Nanobody side chains at a mixed hydrophobic and basic site

A surface that mixes exposed leucines with lysine and arginine poses two chemical problems at once: a binder has to cover the hydrocarbon, and it has to accommodate charged groups that are costly to remove from water. The largely helical site considered here, on a DUF3509 domain-containing protein from Pseudomonadaceae, is of this kind. All structures and effects on binding are computed, reflecting a model's assessment of the interface rather than any measurement.

The target sequence is: MTLTPDDIARLFELYLPDHACGVTRQEDGAFTLQFTHRSRHDVLTVPGLAASQLASAGLIKRLSLGLAEEFAAAARSHLAFRLA

The starting nanobody (VHH) is: QWQLVESGGGLVQAGGSLRLSCTASGFIAILDIMGWYRQTAGNEREWVAFIHITGVEFYADSVKGRFTISRDNAKNTVYLQMNSLKPEDTAVYYCAATESDDPDILHWGQGTPVTVSS

Folding the sequences together gives this model.
């Protein structure tokens, strides 16, 4: 299955509805995800994701749940966000 | 346990239409994603389309504009309306689904053959 960057963004937005998601390819072929909070407008960026980490709807759902936890923690403490 | 049961396959002339159905029956989990794959002899299964429980639809480029996926959540049923069929669409079509609580596991139906004659 080959998801387009638009498909990937749309899947992330299903599970993270408070954020807009932008998906771009890096020069090395990895992906950068950029999440913009829809009301606060703060931006969180997740660089360096391999295509294999975004290859299925299930993987994207699992990443989204982890990101939701990290976004909540970052909002309270303003710590740098890291995808676990 | 539950299972996916497909129906609606058959023989159709090029340019024609078919509607596939797939119902999850038995002990039913919440199905986050339901969708369709297809397979021709000697090839790996190819993704066709899937639909999220919220109703958001996703399509492979090869079927965009010709196929429409929909679901009835109350019946745990997914449909694939296939229009403007081409001989290249000839395949066994497999229903697939993921449980909300276990998104890494893709469940498969038995497959329903579709033949598009020229």
């Amino acid at each position: 299955m080959t998801l387009t960057p638009d498909d990937i963004a749309r899947l992330f937005e299903l599970y993270l509805p408070d954020h807009a998601c932008g998906v771009t390819r890096q020069e090395d072929g990895a992906f950068t995800l950029q999440f913009t909070h829809r009301s606060r407008h703060d931006v969180l960026t997740v660089p360096g994701l391999a295509a294999s980490q975004l290859a299925s709807a299930g993987l994207i759902k699992r990443l989204s749940l982890g990101l939701a936890e990290e976004f909540a923690a970052a909002a309270r403490s303003h710590l740098a966000f890291r995808l676990a | 346990q539950w299972q996916l049961v497909e129906s609606g396959g058959g023989l159709v002339q090029a340019g024609g239409s078919l509607r596939l159905s797939c119902t999850a029956s038995g002990f039913i989990a919440i199905l986050d994603i339901m969708g369709w794959y297809r397979q021709t002899a000697g090839n790996e299964r190819e993704w066709v389309a899937f639909i999220h429980i919220t109703g958001v639809e996703f399509y492979a480029d090869s079927v965009k504009g010709r196929f429409t996926i929909s679901r009835d959540n109350a019946k745990n049923t997914v449909y694939l309306q296939m229009n403007s069929l081409k001989p290249e669409d000839t395949a066994v079509y497999y229903c697939a689904a993921t449980e909300s609580d276990d998104p890494d596991i893709l469940h498969w139906g038995q497959g329903t053959p579709v033949t598009v004659s020229s």

Residues are numbered sequentially along each chain, not by an antibody scheme. The binder's CDR2 covers target Leu11 and Leu14, CDR1 meets target Tyr15, Ala57 and Lys61, and CDR3 lies against target Gly58, Lys61 and Arg62. Each variant is made from and compared with the baseline, the best design so far, which is initially the starting nanobody.

The variant H52F+S100Y is predicted to bind worse. In the baseline, binder His52 in CDR2 rests against target Leu14 and Tyr15 and hydrogen-bonds to the tyrosine, while Ser100 in CDR3 makes hydrogen bonds to target Lys61, including one involving backbone. Phenylalanine lacks the histidine's polar atoms, and tyrosine is much larger than serine. The variant has no reliable pose, however, and either edit could be responsible.

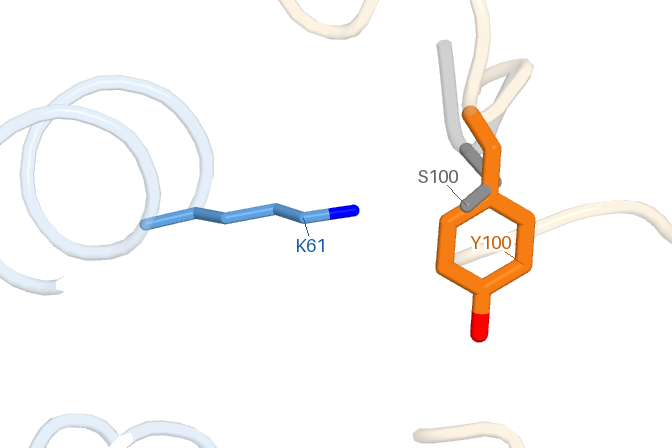
S100Y beside target Lys61, overlaid on the baseline pose, with the old side chain in gray, the new one in orange and the target in blue. These views use one predicted model apiece and draw its polar contacts as dashes; the text counts only contacts that most of the models share.

With S100I alone, predicted affinity decreases. Isoleucine replaces the serine hydroxyl with branched hydrocarbon that cannot hydrogen-bond to target Lys61. The model cannot place this binder with confidence, but the loss of a polar partner for the lysine is a reasonable explanation.

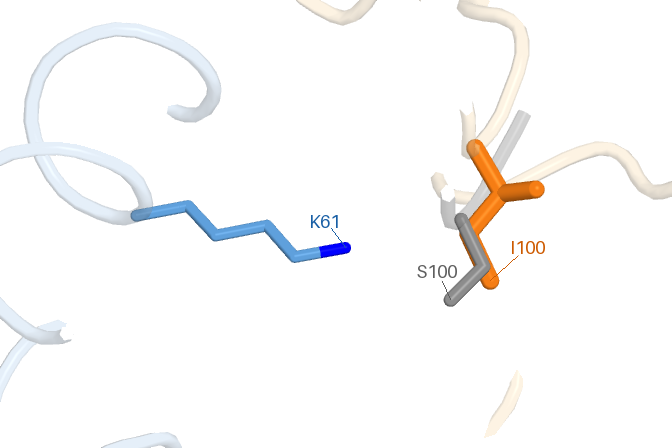
S100I beside target Lys61.

F58W+D104T is a far poorer predicted binder. Baseline Phe58 in CDR2 sits among target Asp7, Arg10, Leu11 and Leu14, and Asp104 in CDR3 forms a salt bridge with target Arg62. The edits enlarge the ring and remove the charge at once, and no dependable pose emerges, so this comparison cannot separate their effects.

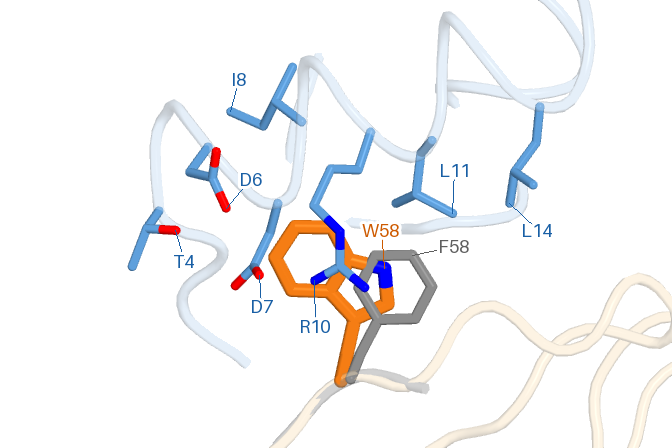
F58W overlaid on the baseline pose, with target residues including Asp7, Arg10, Leu11 and Leu14.

F58M+S100M is less likely to bind, by the model. Flexible methionines replace both the flat ring over target Leu11 and Leu14 and the hydroxyl beside target Lys61. Looser packing or lost hydrogen bonding could account for this, although the new contacts are uncertain.

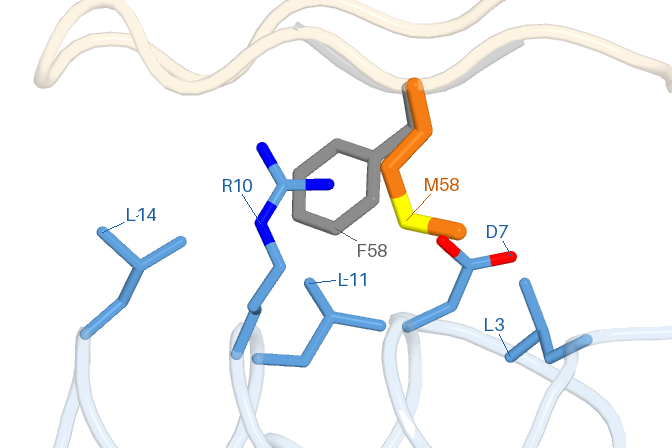
F58M overlaid on the baseline pose, near target Leu3, Asp7, Arg10, Leu11 and Leu14.

Predicted affinity falls sharply with H52A. A methyl group can neither cover target Leu14 and Tyr15 as the imidazole does nor hydrogen-bond to Tyr15. The model settles on no clear arrangement, which suggests that the histidine helps to seat CDR2.

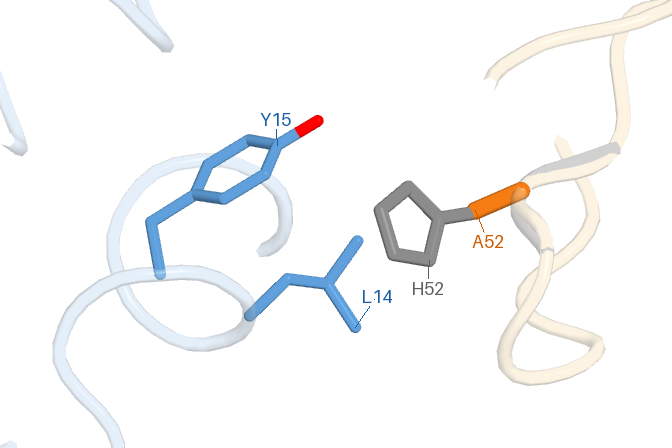
H52A overlaid on the baseline pose, beside target Leu14 and Tyr15.

D32Q is predicted to bind worse. Binder Asp32 in CDR1 links two parts of the site, with a hydrogen bond to target Tyr15 and a salt bridge to target Lys61. Glutamine can still form hydrogen bonds, but it is longer and neutral. Its placement is unresolved, and the inference is that polarity alone does not replace the short carboxylate.

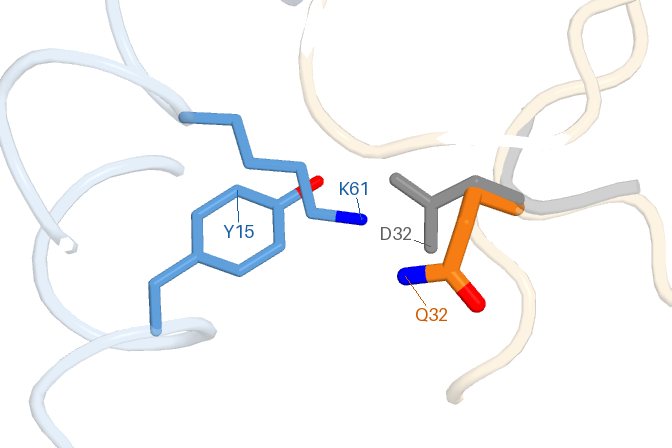
D32Q overlaid on the baseline pose, near target Tyr15 and Lys61.

On its own, S100Y gives a poorer predicted binder. Tyrosine retains a hydroxyl but holds it much farther from the backbone, probably too far to reproduce the serine's interaction with target Lys61, and no trustworthy pose results. This edit is therefore unfavorable without H52F, whose own effect remains unknown.

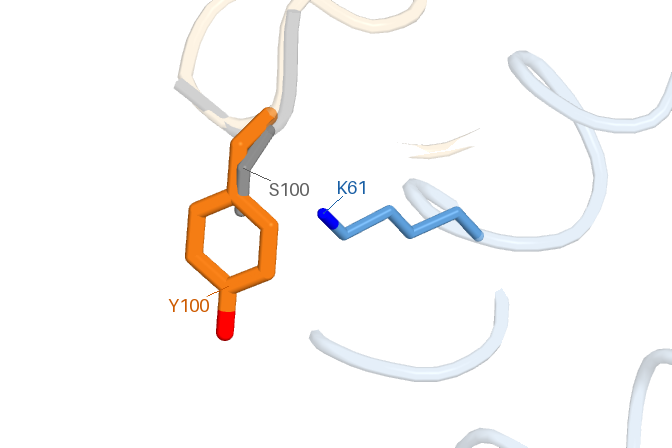
S100Y beside target Lys61.

By the model, H52E is much less likely to bind. The ring that lies on target Leu14 and Tyr15 gives way to a flexible, charged side chain, and the complex becomes poorly defined. Taken with H52A, this suggests that the ring's packing matters, and burying a carboxylate against leucine may add a further cost.

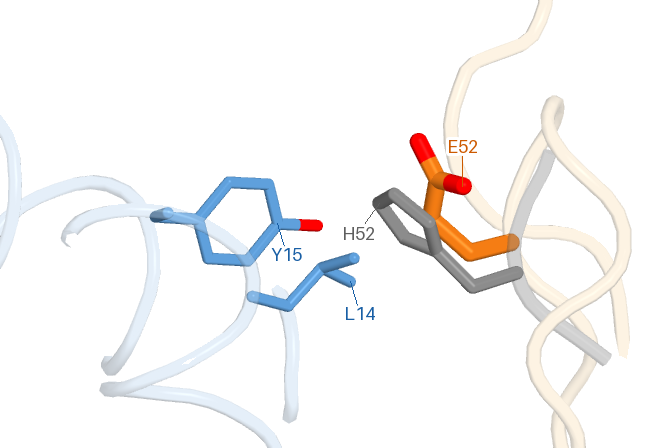
H52E beside target Leu14 and Tyr15.

With S100D, predicted affinity increases, and the variant becomes the baseline. Binder Asp100 keeps the backbone hydrogen bond to target Lys61 and replaces the serine's other hydrogen bond with a salt bridge. The lysine now has carboxylate partners from both Asp32 and Asp100. A compact, complementary charge appears to suit this position in a way that isoleucine and tyrosine do not.

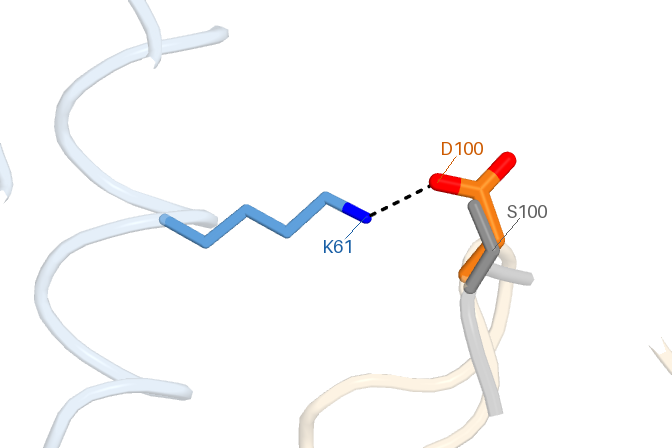
S100D beside target Lys61.

P103L is predicted to bind far worse than this baseline. Binder Pro103 in CDR3 lies against target Gly58 and Lys61, where the absence of a glycine side chain allows a close approach. Leucine needs more room and removes proline's restraint on the loop backbone. Either change might matter, and there is no reliable structure to distinguish them.

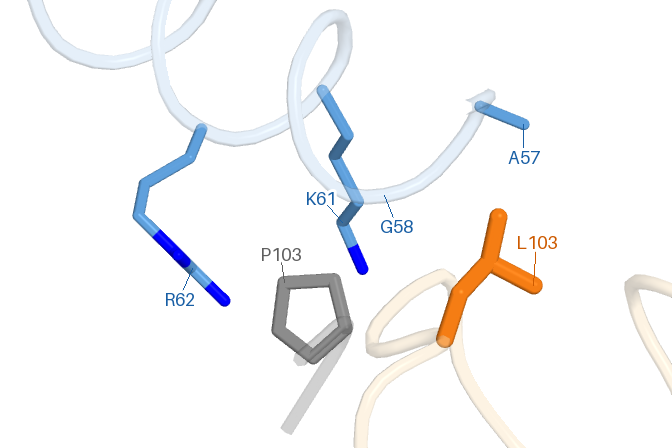
P103L near target Ala57, Gly58, Lys61 and Arg62.

F58W alone causes a large decrease in predicted affinity. The model loses its defined pose even though the side chain stays aromatic. The space bounded by target Asp7, Arg10, Leu11 and Leu14 seems to fit a phenyl ring better than the larger indole. This edit could also be enough to explain the result for F58W+D104T.

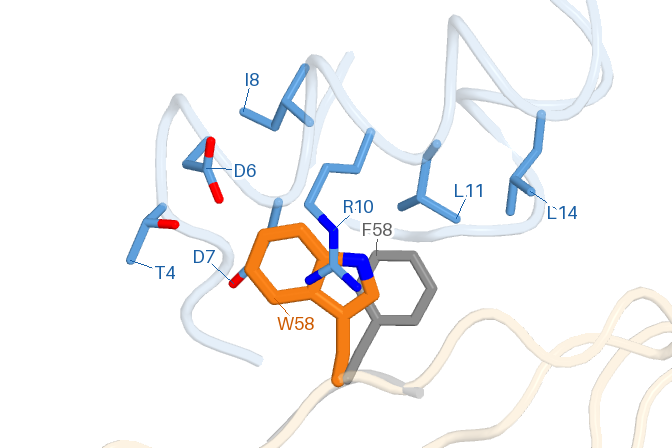
F58W overlaid on the baseline pose, with surrounding target residues including Asp7, Arg10, Leu11 and Leu14.

F50M+V56Y leaves predicted affinity essentially unchanged, and the baseline stays. In CDR2, Met50 keeps the phenylalanine's contacts with target Leu11 and Ala57 but touches Met1 in place of Leu3. Binder Tyr56 retains the valine's contact with target Leu14 and also reaches Arg10, while the backbone hydrogen bond between binder Glu57 and that arginine disappears. The gains and losses may offset each other.

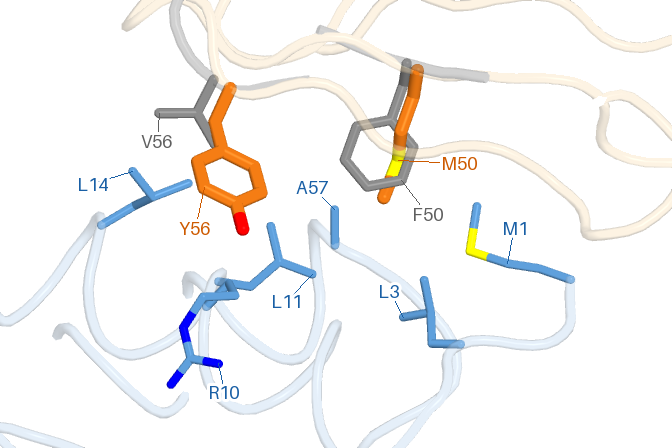
F50M+V56Y with target Met1, Leu3, Arg10, Leu11, Leu14 and Ala57.

D104I is a better predicted binder and is carried forward with S100D. The aspartate's salt bridge to target Arg62 is lost, but isoleucine still lies against that arginine and extends to target Gly58 and Leu59. Binder Pro103 meanwhile gives up its contact with Gly58. Broader nonpolar packing apparently outweighs the ion pair, so a nearby positive charge does not always call for an acidic partner.

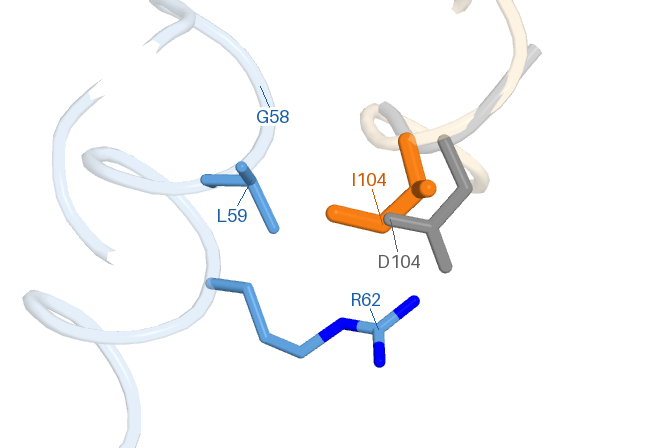
D104I with target Gly58, Leu59 and Arg62.

For D32R+V56W, predicted affinity drops steeply. Arginine puts a positive charge where binder Asp32 pairs with target Lys61, and tryptophan adds considerable bulk where Val56 touches target Leu14. Repulsion is a plausible cause, but with no secure pose and both edits present, crowding cannot be excluded.

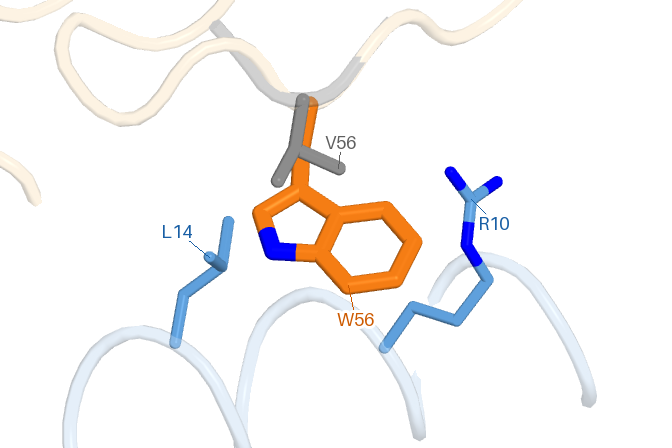
V56W overlaid on the baseline pose, near target Arg10 and Leu14.

V56M+F58R is predicted to bind much worse. Both original side chains contact target Leu14, and Phe58 also covers target Asp7, Arg10 and Leu11. An arginine could in principle pair with Asp7, but it would bring charge close to the leucines and to Arg10. The model offers no firm geometry, and the contribution of V56M is not isolated.

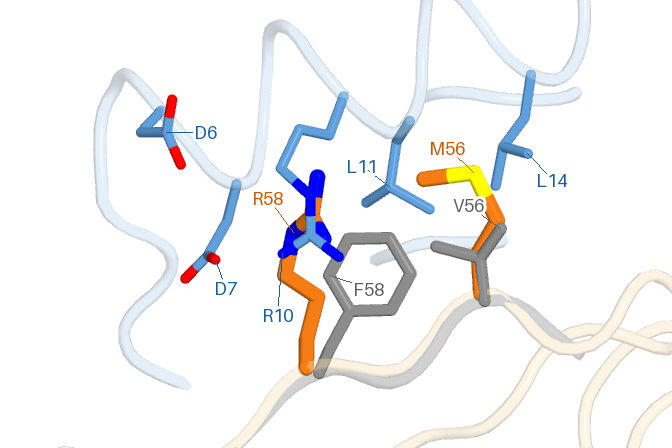
V56M+F58R overlaid on the baseline pose, near target Asp6, Asp7, Arg10, Leu11 and Leu14.

The CDR1 variant D32I+I33V is far less likely to bind, by the model. Isoleucine at 32 can make neither of the aspartate's polar interactions with target Tyr15 and Lys61, and valine at 33 shortens the side chain that meets target Ala57. The new contacts cannot be assigned. A cost for losing the carboxylate would agree with D32Q, though I33V may contribute.

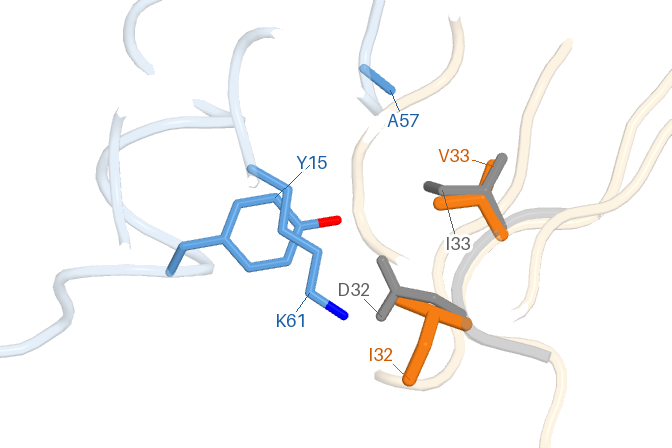
D32I+I33V overlaid on the baseline pose, near target Tyr15, Ala57 and Lys61.

A29P+F50M is predicted to bind better, and both edits join the baseline. Binder position 29 in CDR1 makes no persistent target contact as either alanine or proline. Phe50 at this stage touches target Met1, Leu3, Leu11 and Ala57, and methionine keeps all but Leu3. These contacts do not explain the gain. Proline may stiffen CDR1, or methionine may fit more easily, but neither edit can take the credit alone.

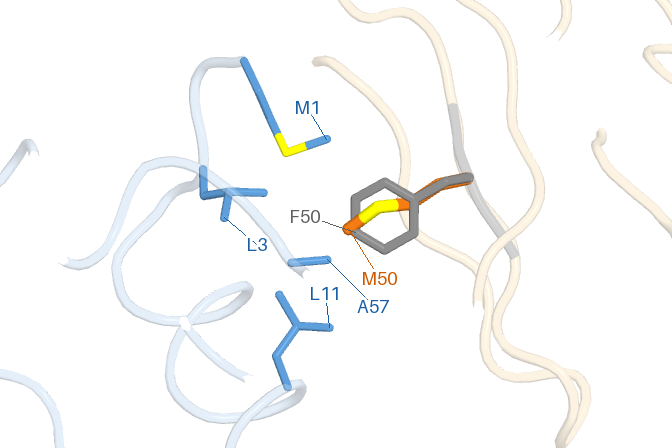
F50M with target Met1, Leu3, Leu11 and Ala57.

D32W yields a much poorer predicted binder. Whereas aspartate engages target Tyr15 and Lys61, tryptophan has no consistent contact with the target, and the nanobody adopts a different pose. This supports the inference that Asp32 helps to set the binder's orientation.

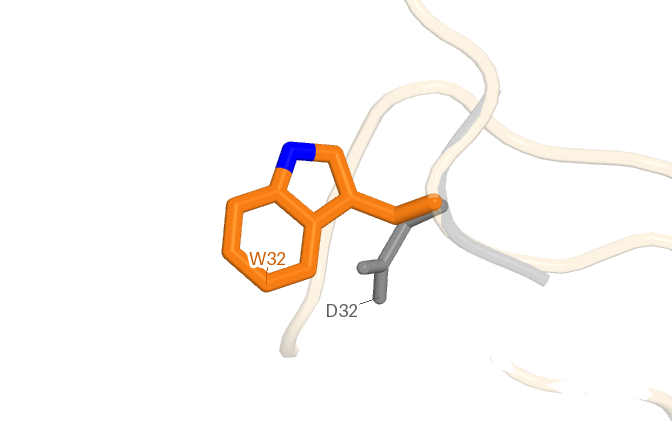
D32W with the baseline binder overlaid on the variant's pose, where no target residue is near enough to be drawn.

Predicted affinity decreases greatly with H52M+F58I. In this baseline, binder His52 rests on target Leu14 and Tyr15 without its earlier hydrogen bond, and Phe58 covers the adjoining patch from target Asp7 to Leu14. With both rings replaced by aliphatic side chains, the model finds no convincing placement. Hydrophobicity without the matching shape seems insufficient, although the two effects cannot be separated.

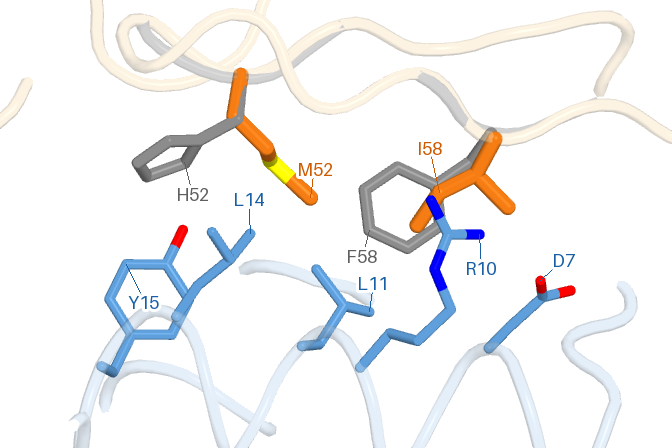
H52M+F58I overlaid on the baseline pose, near target Asp7, Arg10, Leu11, Leu14 and Tyr15.

The best design overall carries A29P+F50M+S100D+D104I. It is predicted to bind far better than the starting nanobody, and its interface is modelled with confidence.

Its sequence is: QWQLVESGGGLVQAGGSLRLSCTASGFIPILDIMGWYRQTAGNEREWVAMIHITGVEFYADSVKGRFTISRDNAKNTVYLQMNSLKPEDTAVYYCAATEDDDPIILHWGQGTPVTVSS

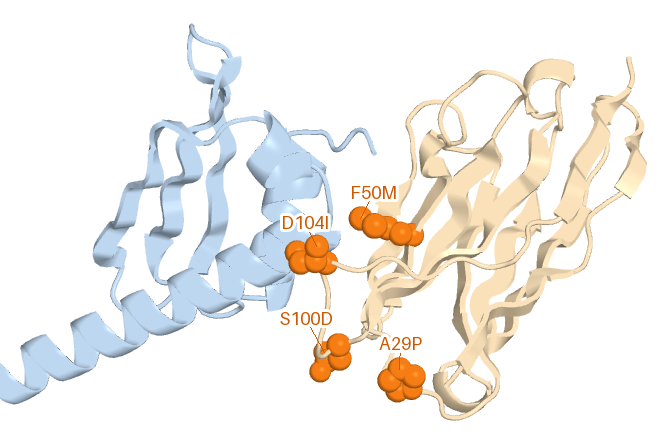
The whole final complex, with the target in pale blue, the binder in pale orange and the side chains that differ from the start as orange spheres.

The predictions favor a binder that treats the target's neighboring basic residues differently. Target Lys61 is best served by short carboxylates at binder positions 32 and 100, with Asp32 also hydrogen-bonding to target Tyr15 and binder Pro103 packed alongside the lysine. Around target Gly58, Leu59 and Arg62, the preference is instead for a nonpolar isoleucine at binder position 104.

Over target Leu11, Leu14 and Tyr15, the predictions favor keeping the binder's His52 and Phe58 rings. Binder Ile33, framework Trp47, Val56 and the Glu57 backbone hydrogen bond complete the interface, though none is tested alone. Positions 50 and 56 appear more tolerant, and Met50 is favored in combination with Pro29. The changes to avoid, by the model, are removing the charge at 32, shrinking or acidifying 52, enlarging or giving up the ring at 58, placing bulky neutral side chains at 100, and exchanging Pro103 for leucine.